Reading a Minibinder's Interface with a DUF7282 Domain

The surface this binder covers is a stretch of beta strands and neighboring loops on a DUF7282 domain-containing protein. It mixes hydrophobic side chains with polar ones and exposed backbone. All structures and binding outcomes here are computational estimates, and none has been measured.

The target sequence: MMTKFMASAFVSATLLAGASLAQADMHPQVWADDQSTANGTVSAEKVMANSNGWLVVHRTDDSMKPGPVVGHAPLKKGKNMDVTALLTEDVSSGDQLMLMVHSEEGGMETGVFEYTLGASEDGPIKMDGNLVMTTITAQ

The starting minibinder, 79 residues long: DLDRLFEKLMRAMKEAAEKIGDKDYAEQFDILRSRFEKAKNDNKKEVWFRVAFKLFRNFARQYGLNFDDFYREIERELQ

Predicted structure:
């Protein structure tokens, strides 16, 4: 009876959906859209972090290399919703920002952001050799 | 009165920072205070108040501090 096969496939799809949710929770990731920065802030709607750390806002350009830091916000291990960083300088419409997950490991003190470009303190994390980040264009 | 609510928020931020010993937020608090004080009208003051309130909630959540009664008080007074 092929109808019992359909029921088995449905159960398997349910299990796959559950596994997918668990995998998403374990993968660090940043979700953010292009947005206005006129109020001096930038937000990621969601950040998944595999440790305590920082969402760090870098200037960037078409080279996609992280530039100077212009803001940061704390991250707790796990799911972080509506993560908002205060920008330390004006960001004009058309400027590109890179929102990147950094670790707190290697810093001198918990709760102190100590990253400088290229330094190891509170440095960026990598997943499978890739930076955990997204790029947005200020509107 | 938005000025009074902002001062309540700044005191709560200071209380939280003192409990944790986090020095990084002192600079952000100074920036937020300056922007609120320079705001040209009540609409812009409310924008900076809401930014400060969001940043405080994120900070408290990161360190597991419970300010739920304070959040409810502030939200009620904004209405």
């Amino acid at each position: 009876m092929m109808t019992k096969f359909m029921a088995s496939a449905f159960v398997s799809a349910t299990l796959l959906a559950g596994a997918s949710l668990a995998q998403a929770d374990m993968h660090p990731q940043v979700w953010a859209d292009d947005q206005s920065t006129a109020n001096g802030t930038v937000s990621a709607e969601k950040v998944m972090a595999n440790s305590n750390g920082w969402l760090v806002v870098h200037r960037t350009d078409d080279s996609m290399k992280p530039g100077p830091v212009v803001g940061h916000a704390p991250l707790k291990k796990g799911k972080n919703m509506d993560v908002t960083a205060l920008l330390t300088e004006d960001v004009s419409s058309g400027d590109q920002l890179m929102l990147m997950v950094h670790s707190e490991e290697g810093g001198m003190e918990t709760g102190v952001f100590e990253y400088t470009l290229g330094a190891s303190e509170d440095g960026p994390i990598k997943m499978d050799g890739n930076l955990v980040m997204t790029t947005i264009t200020a509107q | 009165d938005l000025d009074r609510l902002f001062e309540k928020l700044m005191r709560a931020m200071k209380e939280a920072a003192e409990k944790i010993g986090d020095k990084d937020y002192a600079e952000q608090f100074d920036i937020l205070r300056s922007r609120f004080e320079k705001a040209k009208n009540d609409n812009k003051k409310e924008v900076w108040f809401r930014v400060a309130f969001k940043l405080f909630r994120n900070f408290a959540r990161q360190y597991g501090l419970n300010f739920d009664d304070f959040y409810r008080e502030i939200e009620r007074e904004l209405q």

The binder lays its second helix across the target's His72, Pro74 and Leu86, while its third runs past Asn39, Thr41, Asp82 and Thr84. Substitutions are always in the binder. Each mutant is built from and compared with the baseline, the best design so far.

Q: Do aspartate 22 to asparagine and glutamine 28 to glutamate together hurt or help predicted binding?

A: They hurt. The binder's loop residue Asp22 has no steady target contact, while Gln28, in helix 2, rests on the target's Leu86. The mutant has no reliable docked position. A negative charge beside that leucine may be unwelcome, but the two substitutions cannot be separated.

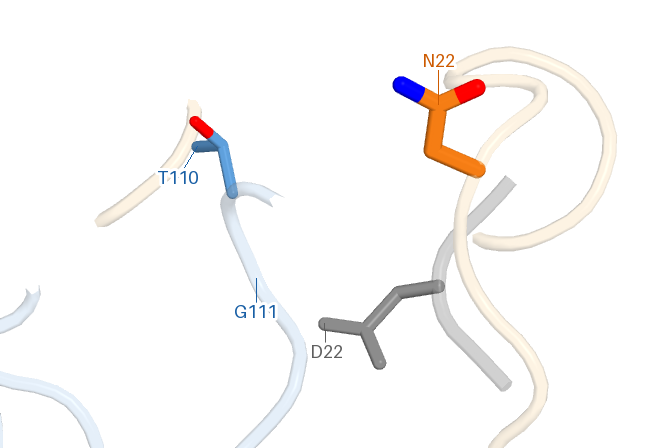
Aspartate 22 to asparagine near target Thr110 and Gly111, with the old side chain gray, the new one orange and target residues blue. These views use one predicted model apiece and draw its polar contacts as dashes; the description keeps to bonds found in a majority of the models.

Q: With aspartate 24 to glutamate, does the binder become less sticky in the model?

A: Yes, less sticky. Asp24, in helix 2, hydrogen-bonds to the target's His72 and lies against its Phe113, whereas the mutant cannot be placed with confidence. Glutamate keeps the charge and adds one carbon, so the site probably needs the shorter reach.

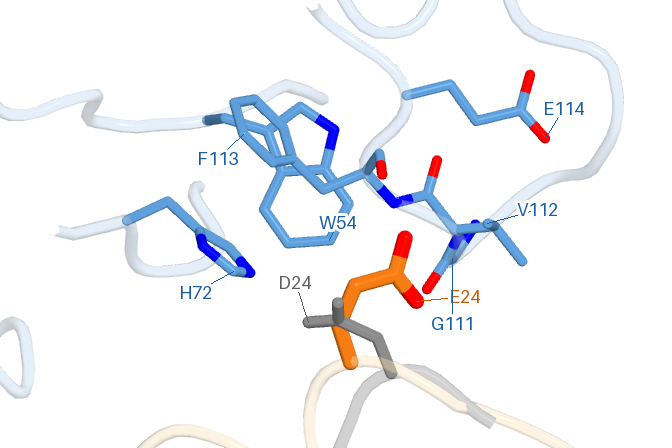
Aspartate 24 to glutamate, with target Trp54, His72 and Phe113.

Q: Do leucine 32 to phenylalanine and tyrosine 63 to phenylalanine make a better or a worse predicted binder?

A: A worse one. Leu32, in helix 2, packs against the target's Leu86, and Tyr63, in helix 3, only grazes its Gly111. No convincing complex emerges. A rigid ring might crowd Leu86, though the lost tyrosine hydroxyl could also matter.

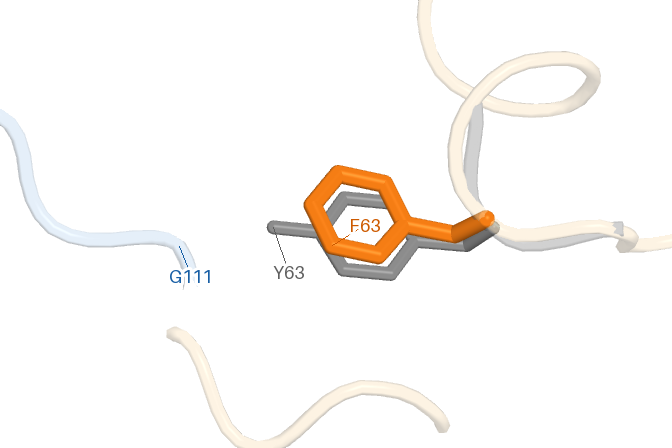
Tyrosine 63 to phenylalanine, beside target Gly111.

Q: Do lysine 23 to proline and leucine 55 to glycine leave the target held more firmly in the prediction?

A: No, less firmly, and the docking becomes uncertain. The binder's Lys23 has no steady partner, but Leu55 covers the target's Thr84 and Leu86. Glycine removes that cover, and both new residues can destabilize helices, so either could be responsible.

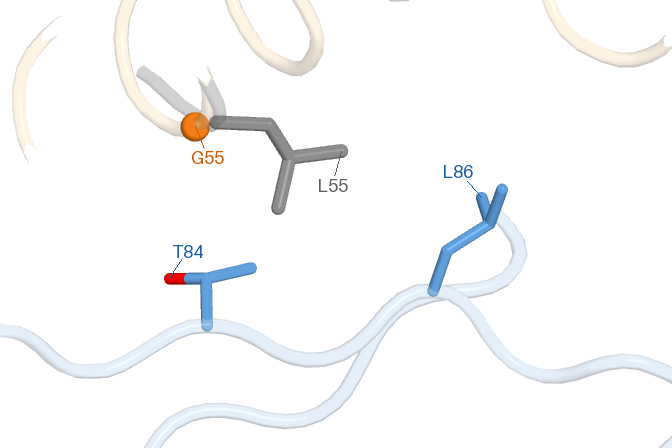
Leucine 55 to glycine, opposite target Thr84 and Leu86.

Q: Does asparagine 58 to glutamate leave predicted binding intact?

A: No, it impairs it. Asn58, in helix 3, hydrogen-bonds to the backbone of the target's Asp82, and the mutant finds no dependable fit. Glutamate cannot donate a hydrogen bond as an amide can, and its charge may be repelled by Asp82.

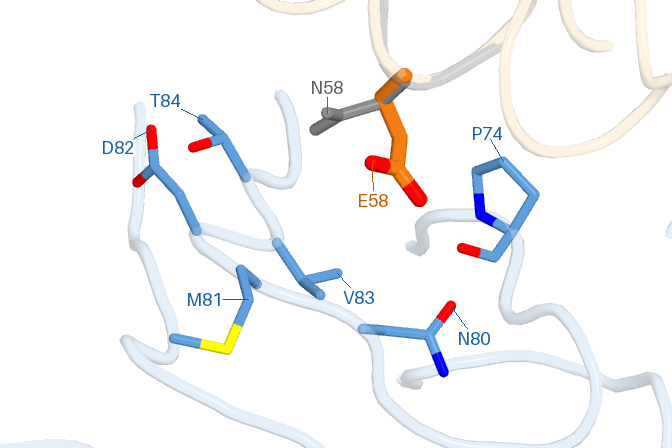
Asparagine 58 to glutamate, with target Met81, Asp82, Val83 and Thr84.

Q: Is the pairing of leucine 32 to isoleucine and lysine 54 to glutamate expected to hurt or help?

A: To hurt. The binder's Leu32 sits on the target's Leu86, while Lys54, in helix 3, forms a salt bridge with Asp82 and leans on Thr84. The mutant's placement is unresolved. Charge reversal is the obvious suspect, although isoleucine also reshapes a hydrophobic contact.

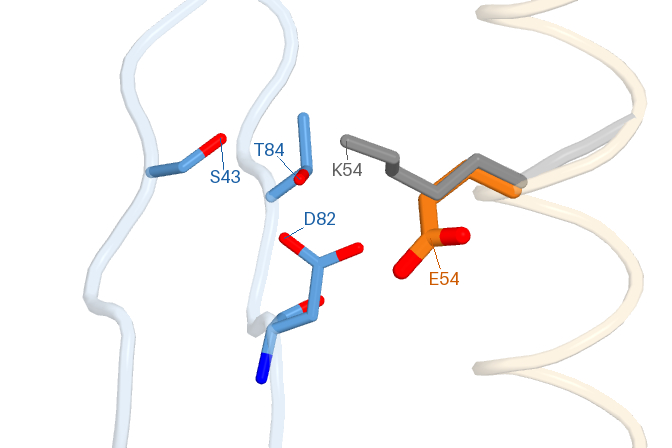
Lysine 54 to glutamate, with target Ser43, Asp82 and Thr84.

Q: With leucine 55 to alanine, is the binder predicted to be less sticky?

A: Yes, less sticky. Leucine reaches the target's Thr84 and Leu86, but with alanine the model settles on no trustworthy arrangement. Alanine suits a helix well, so missing hydrophobic bulk is the likely cause, which also fits the glycine mutant.

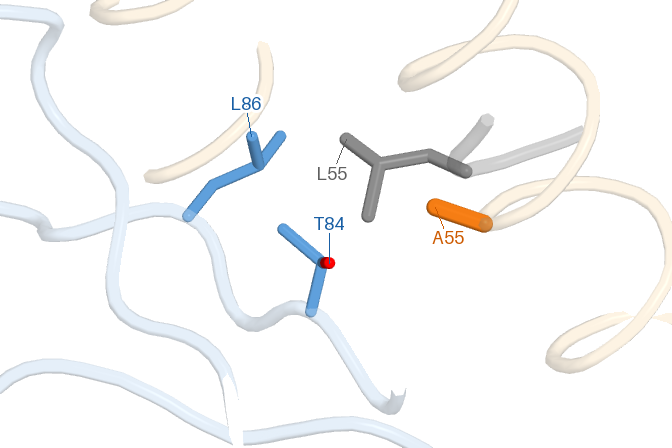
Leucine 55 to alanine, opposite target Thr84 and Leu86.

Q: Does lysine 54 to glutamate, on its own, give a better or a worse binder in the model?

A: A worse binder, again without a credible docked position. This substitution is therefore damaging even with the binder's Leu32 untouched. It replaces the salt-bridge partner of the target's Asp82 with a like charge, presumably turning attraction into repulsion.

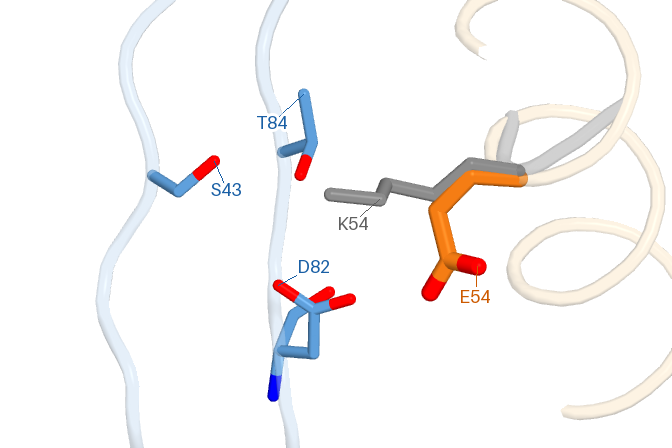
Lysine 54 to glutamate alone, with target Ser43, Asp82 and Thr84.

Q: Do glutamine 28 to arginine and asparagine 58 to glutamine leave the target bound more firmly, as computed?

A: Yes, far more firmly, and this mutant becomes the baseline. Where Gln28 rested on the target's Leu86, Arg28 hydrogen-bonds to the backbone of His72 and Thr84 and packs against Ala73. Gln58 gives up asparagine's hydrogen bond and only brushes Asp82, Val83 and Thr84.

The binder also shifts. Its Lys23 gains a salt bridge to the target's Glu109, its Asp24 meets Trp54, and its Gln62 trades packing on Pro74 for a hydrogen bond to that residue's backbone. Arginine's long reach and multiple donors plausibly suit exposed backbone carbonyls, but neither substitution is tested alone.

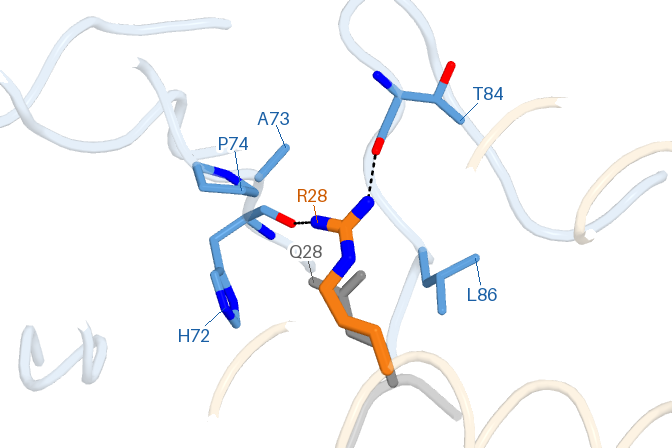
Glutamine 28 to arginine, with target His72, Ala73, Pro74, Thr84 and Leu86.

Q: Does aspartate 22 to glutamate leave modelled binding intact?

A: Yes, and it improves it, so this substitution joins the baseline. Neither loop side chain touches the target steadily, but the binder moves. Its Arg28 gains a hydrogen bond to the target's His72 while releasing Ala73 and the Thr84 backbone, and its Gln58 settles against Val83 and Thr84. The benefit appears indirect, perhaps through the loop's influence on helix 2.

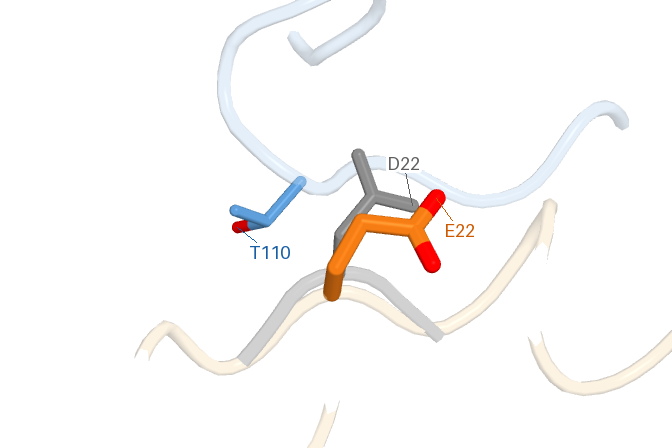
Aspartate 22 to glutamate, near target Thr110.

Q: Does isoleucine 20 to glutamate hurt or help predicted binding?

A: It hurts badly. This helix 1 position has no steady target contact before or after, yet the binder's Arg28 exchanges its bond to the target's His72 for one to the Thr84 backbone. Replacing a hydrophobic residue with a charge may disturb the binder's own packing.

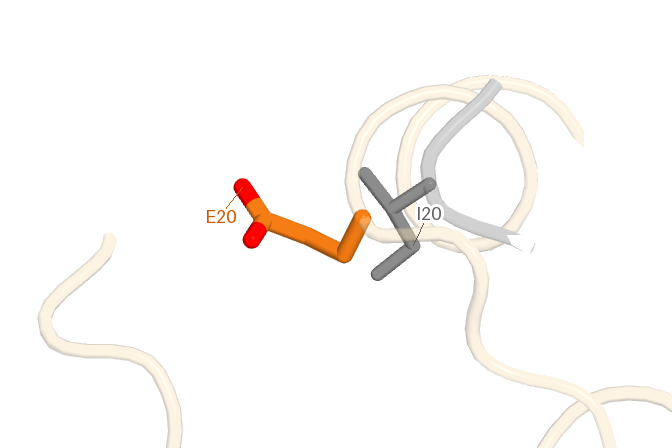
Isoleucine 20 to glutamate, with no target residue close enough to draw.

Q: With arginine 61 to glutamine and phenylalanine 70 to isoleucine, does the modelled binder become less sticky?

A: Yes, much less. The binder's Arg61 skims the target's Met81 and Asp82, and glutamine loses even that. Position 70, in helix 4, stays off the interface. Arg28 picks up Pro74 but loses its His72 bond, while Gln58 lets go of Val83 and the Thr84 backbone. The lost charge or altered internal packing could be to blame.

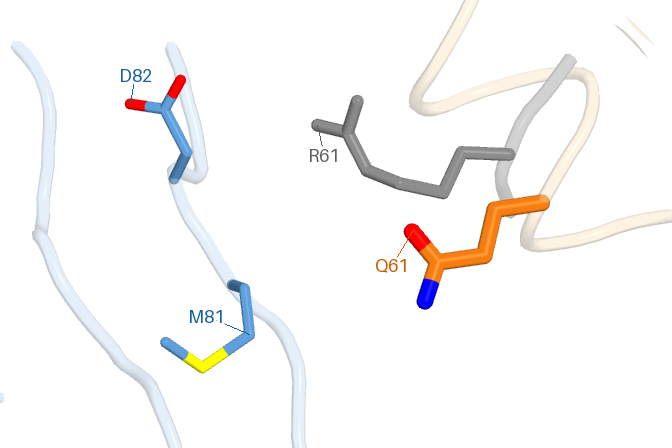
Arginine 61 to glutamine, with target Met81 and Asp82.

Q: Do valine 51 to isoleucine and aspartate 69 to alanine yield a better or a worse predicted binder?

A: A far worse one. Val51, in helix 3, touches the target's Asn39 and Thr41, whereas isoleucine keeps only Thr41. Position 69, in helix 4, has no steady contact either way. The binder shifts and its Gln58 stops packing on Thr84, although its Arg28, Arg35 and Lys54 all gain hydrogen bonds. The extra methyl may spoil a close fit, but its effect is not isolated.

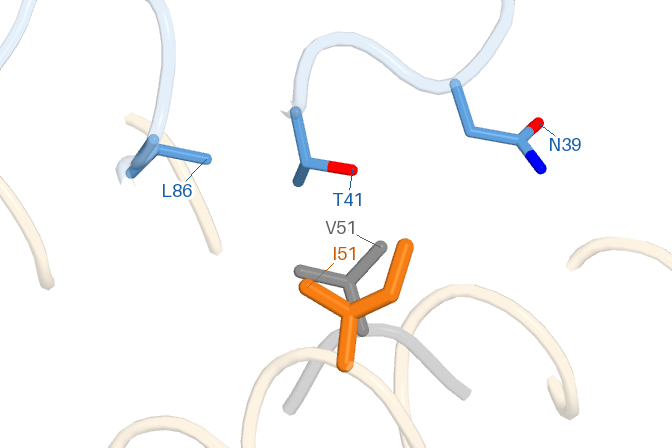
Valine 51 to isoleucine, with target Asn39, Thr41 and Leu86.

Q: Should we expect tyrosine 63 to threonine and aspartate 69 to alanine to leave the target bound more firmly?

A: No, less firmly. Neither position contacts the target steadily in baseline or mutant. The binder's Glu22 gains a salt bridge to the target's Lys76, Arg28 swaps its His72 bond for one to that residue's backbone and meets Ala73, and Gln58 loses its packing on Thr84. These exchanges do not clearly explain the decline.

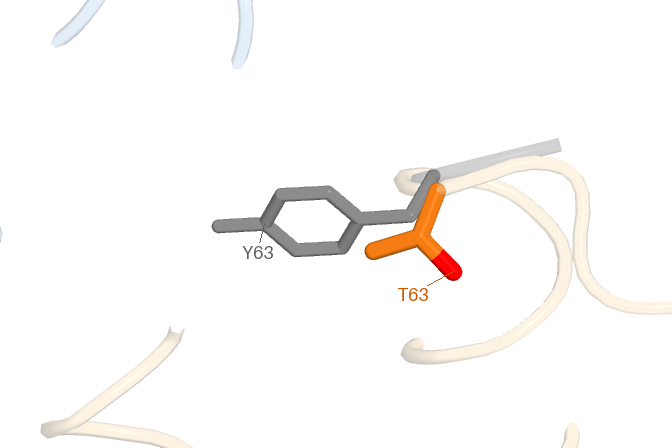
Tyrosine 63 to threonine, with no target residue close enough to draw.

Q: Does asparagine 43 to lysine leave computed binding intact?

A: No, it impairs it severely. Neither side chain at this helix 3 position engages the target steadily. The binder's Arg28 again switches from the target's His72 to the Thr84 backbone, but the contacts leave so large a loss unexplained.

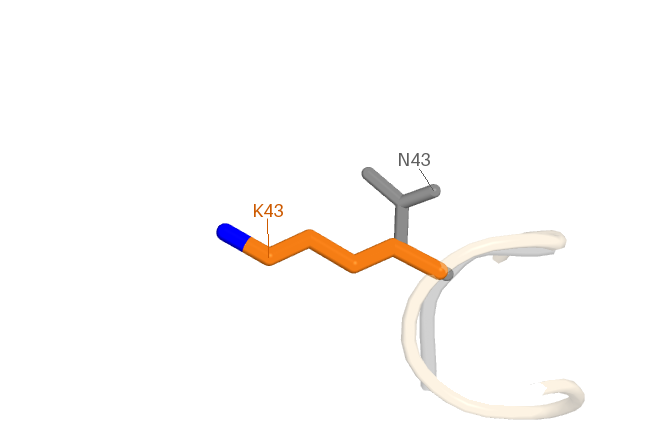
Asparagine 43 to lysine, with no target residue close enough to draw.

Q: Do tyrosine 25 to threonine and phenylalanine 70 to isoleucine hurt or help in the prediction?

A: They hurt greatly. Tyr25, in helix 2, packs against the target's Pro74, which threonine scarcely reaches, and position 70 remains off the interface. The binder shifts, gaining contacts with the target's Glu109, Gly111 and Gly40, but its Arg28 loses the His72 bond and Leu86, and its Gln58 loses Val83. Aromatic rings pack well on proline, so losing one probably costs something, though the other substitution may contribute.

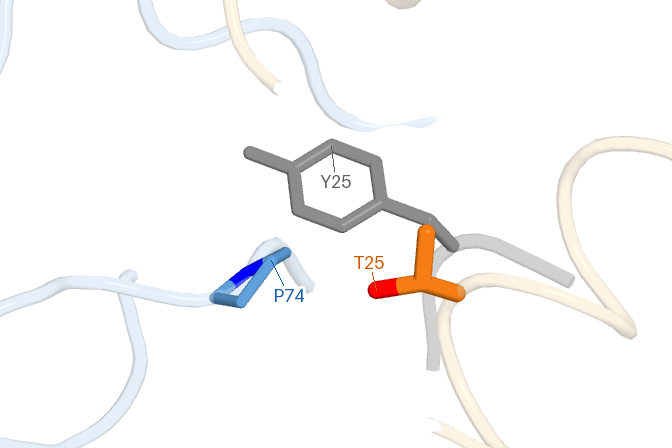
Tyrosine 25 to threonine, beside target Pro74.

The best design carries aspartate 22 to glutamate, glutamine 28 to arginine and asparagine 58 to glutamine. Its interface is confidently modelled, and its predicted binding is far better than at the start.

Its sequence: DLDRLFEKLMRAMKEAAEKIGEKDYAERFDILRSRFEKAKNDNKKEVWFRVAFKLFRQFARQYGLNFDDFYREIERELQ

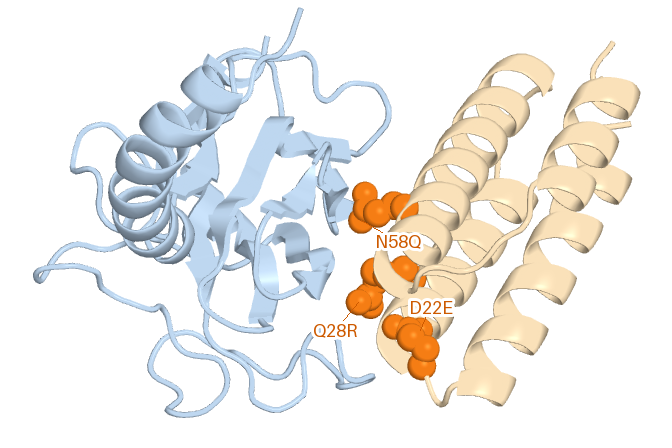
The whole final complex, with the target pale blue, the binder pale orange and the side chains that differ from the start as orange spheres.

What does this target want? The predictions favor hydrophobic cover for its Leu86 and Thr84, supplied by the binder's Ile31, Leu32 and Leu55, with real bulk at 55. They favor a short acid at binder position 24 for the target's His72, and a positive side chain at 54 for its Asp82. Arg28 and Gln58 are favored as a pair, reaching His72 and Leu86 on one side and Val83 and Thr84 on the other. Glutamate is preferred to aspartate at 22, apparently indirectly.

The best model also keeps the binder's Tyr25 on Pro74, Val47 and Val51 by Asn39, and Arg35 and Gln62 bonded to target backbone, though none of these is tested alone. The predictions argue against acids at 54 or 58, a longer acid at 24 and a small residue at 55. They also caution against treating positions off the interface as free, since glutamate at 20 and lysine at 43 each bring a large predicted loss.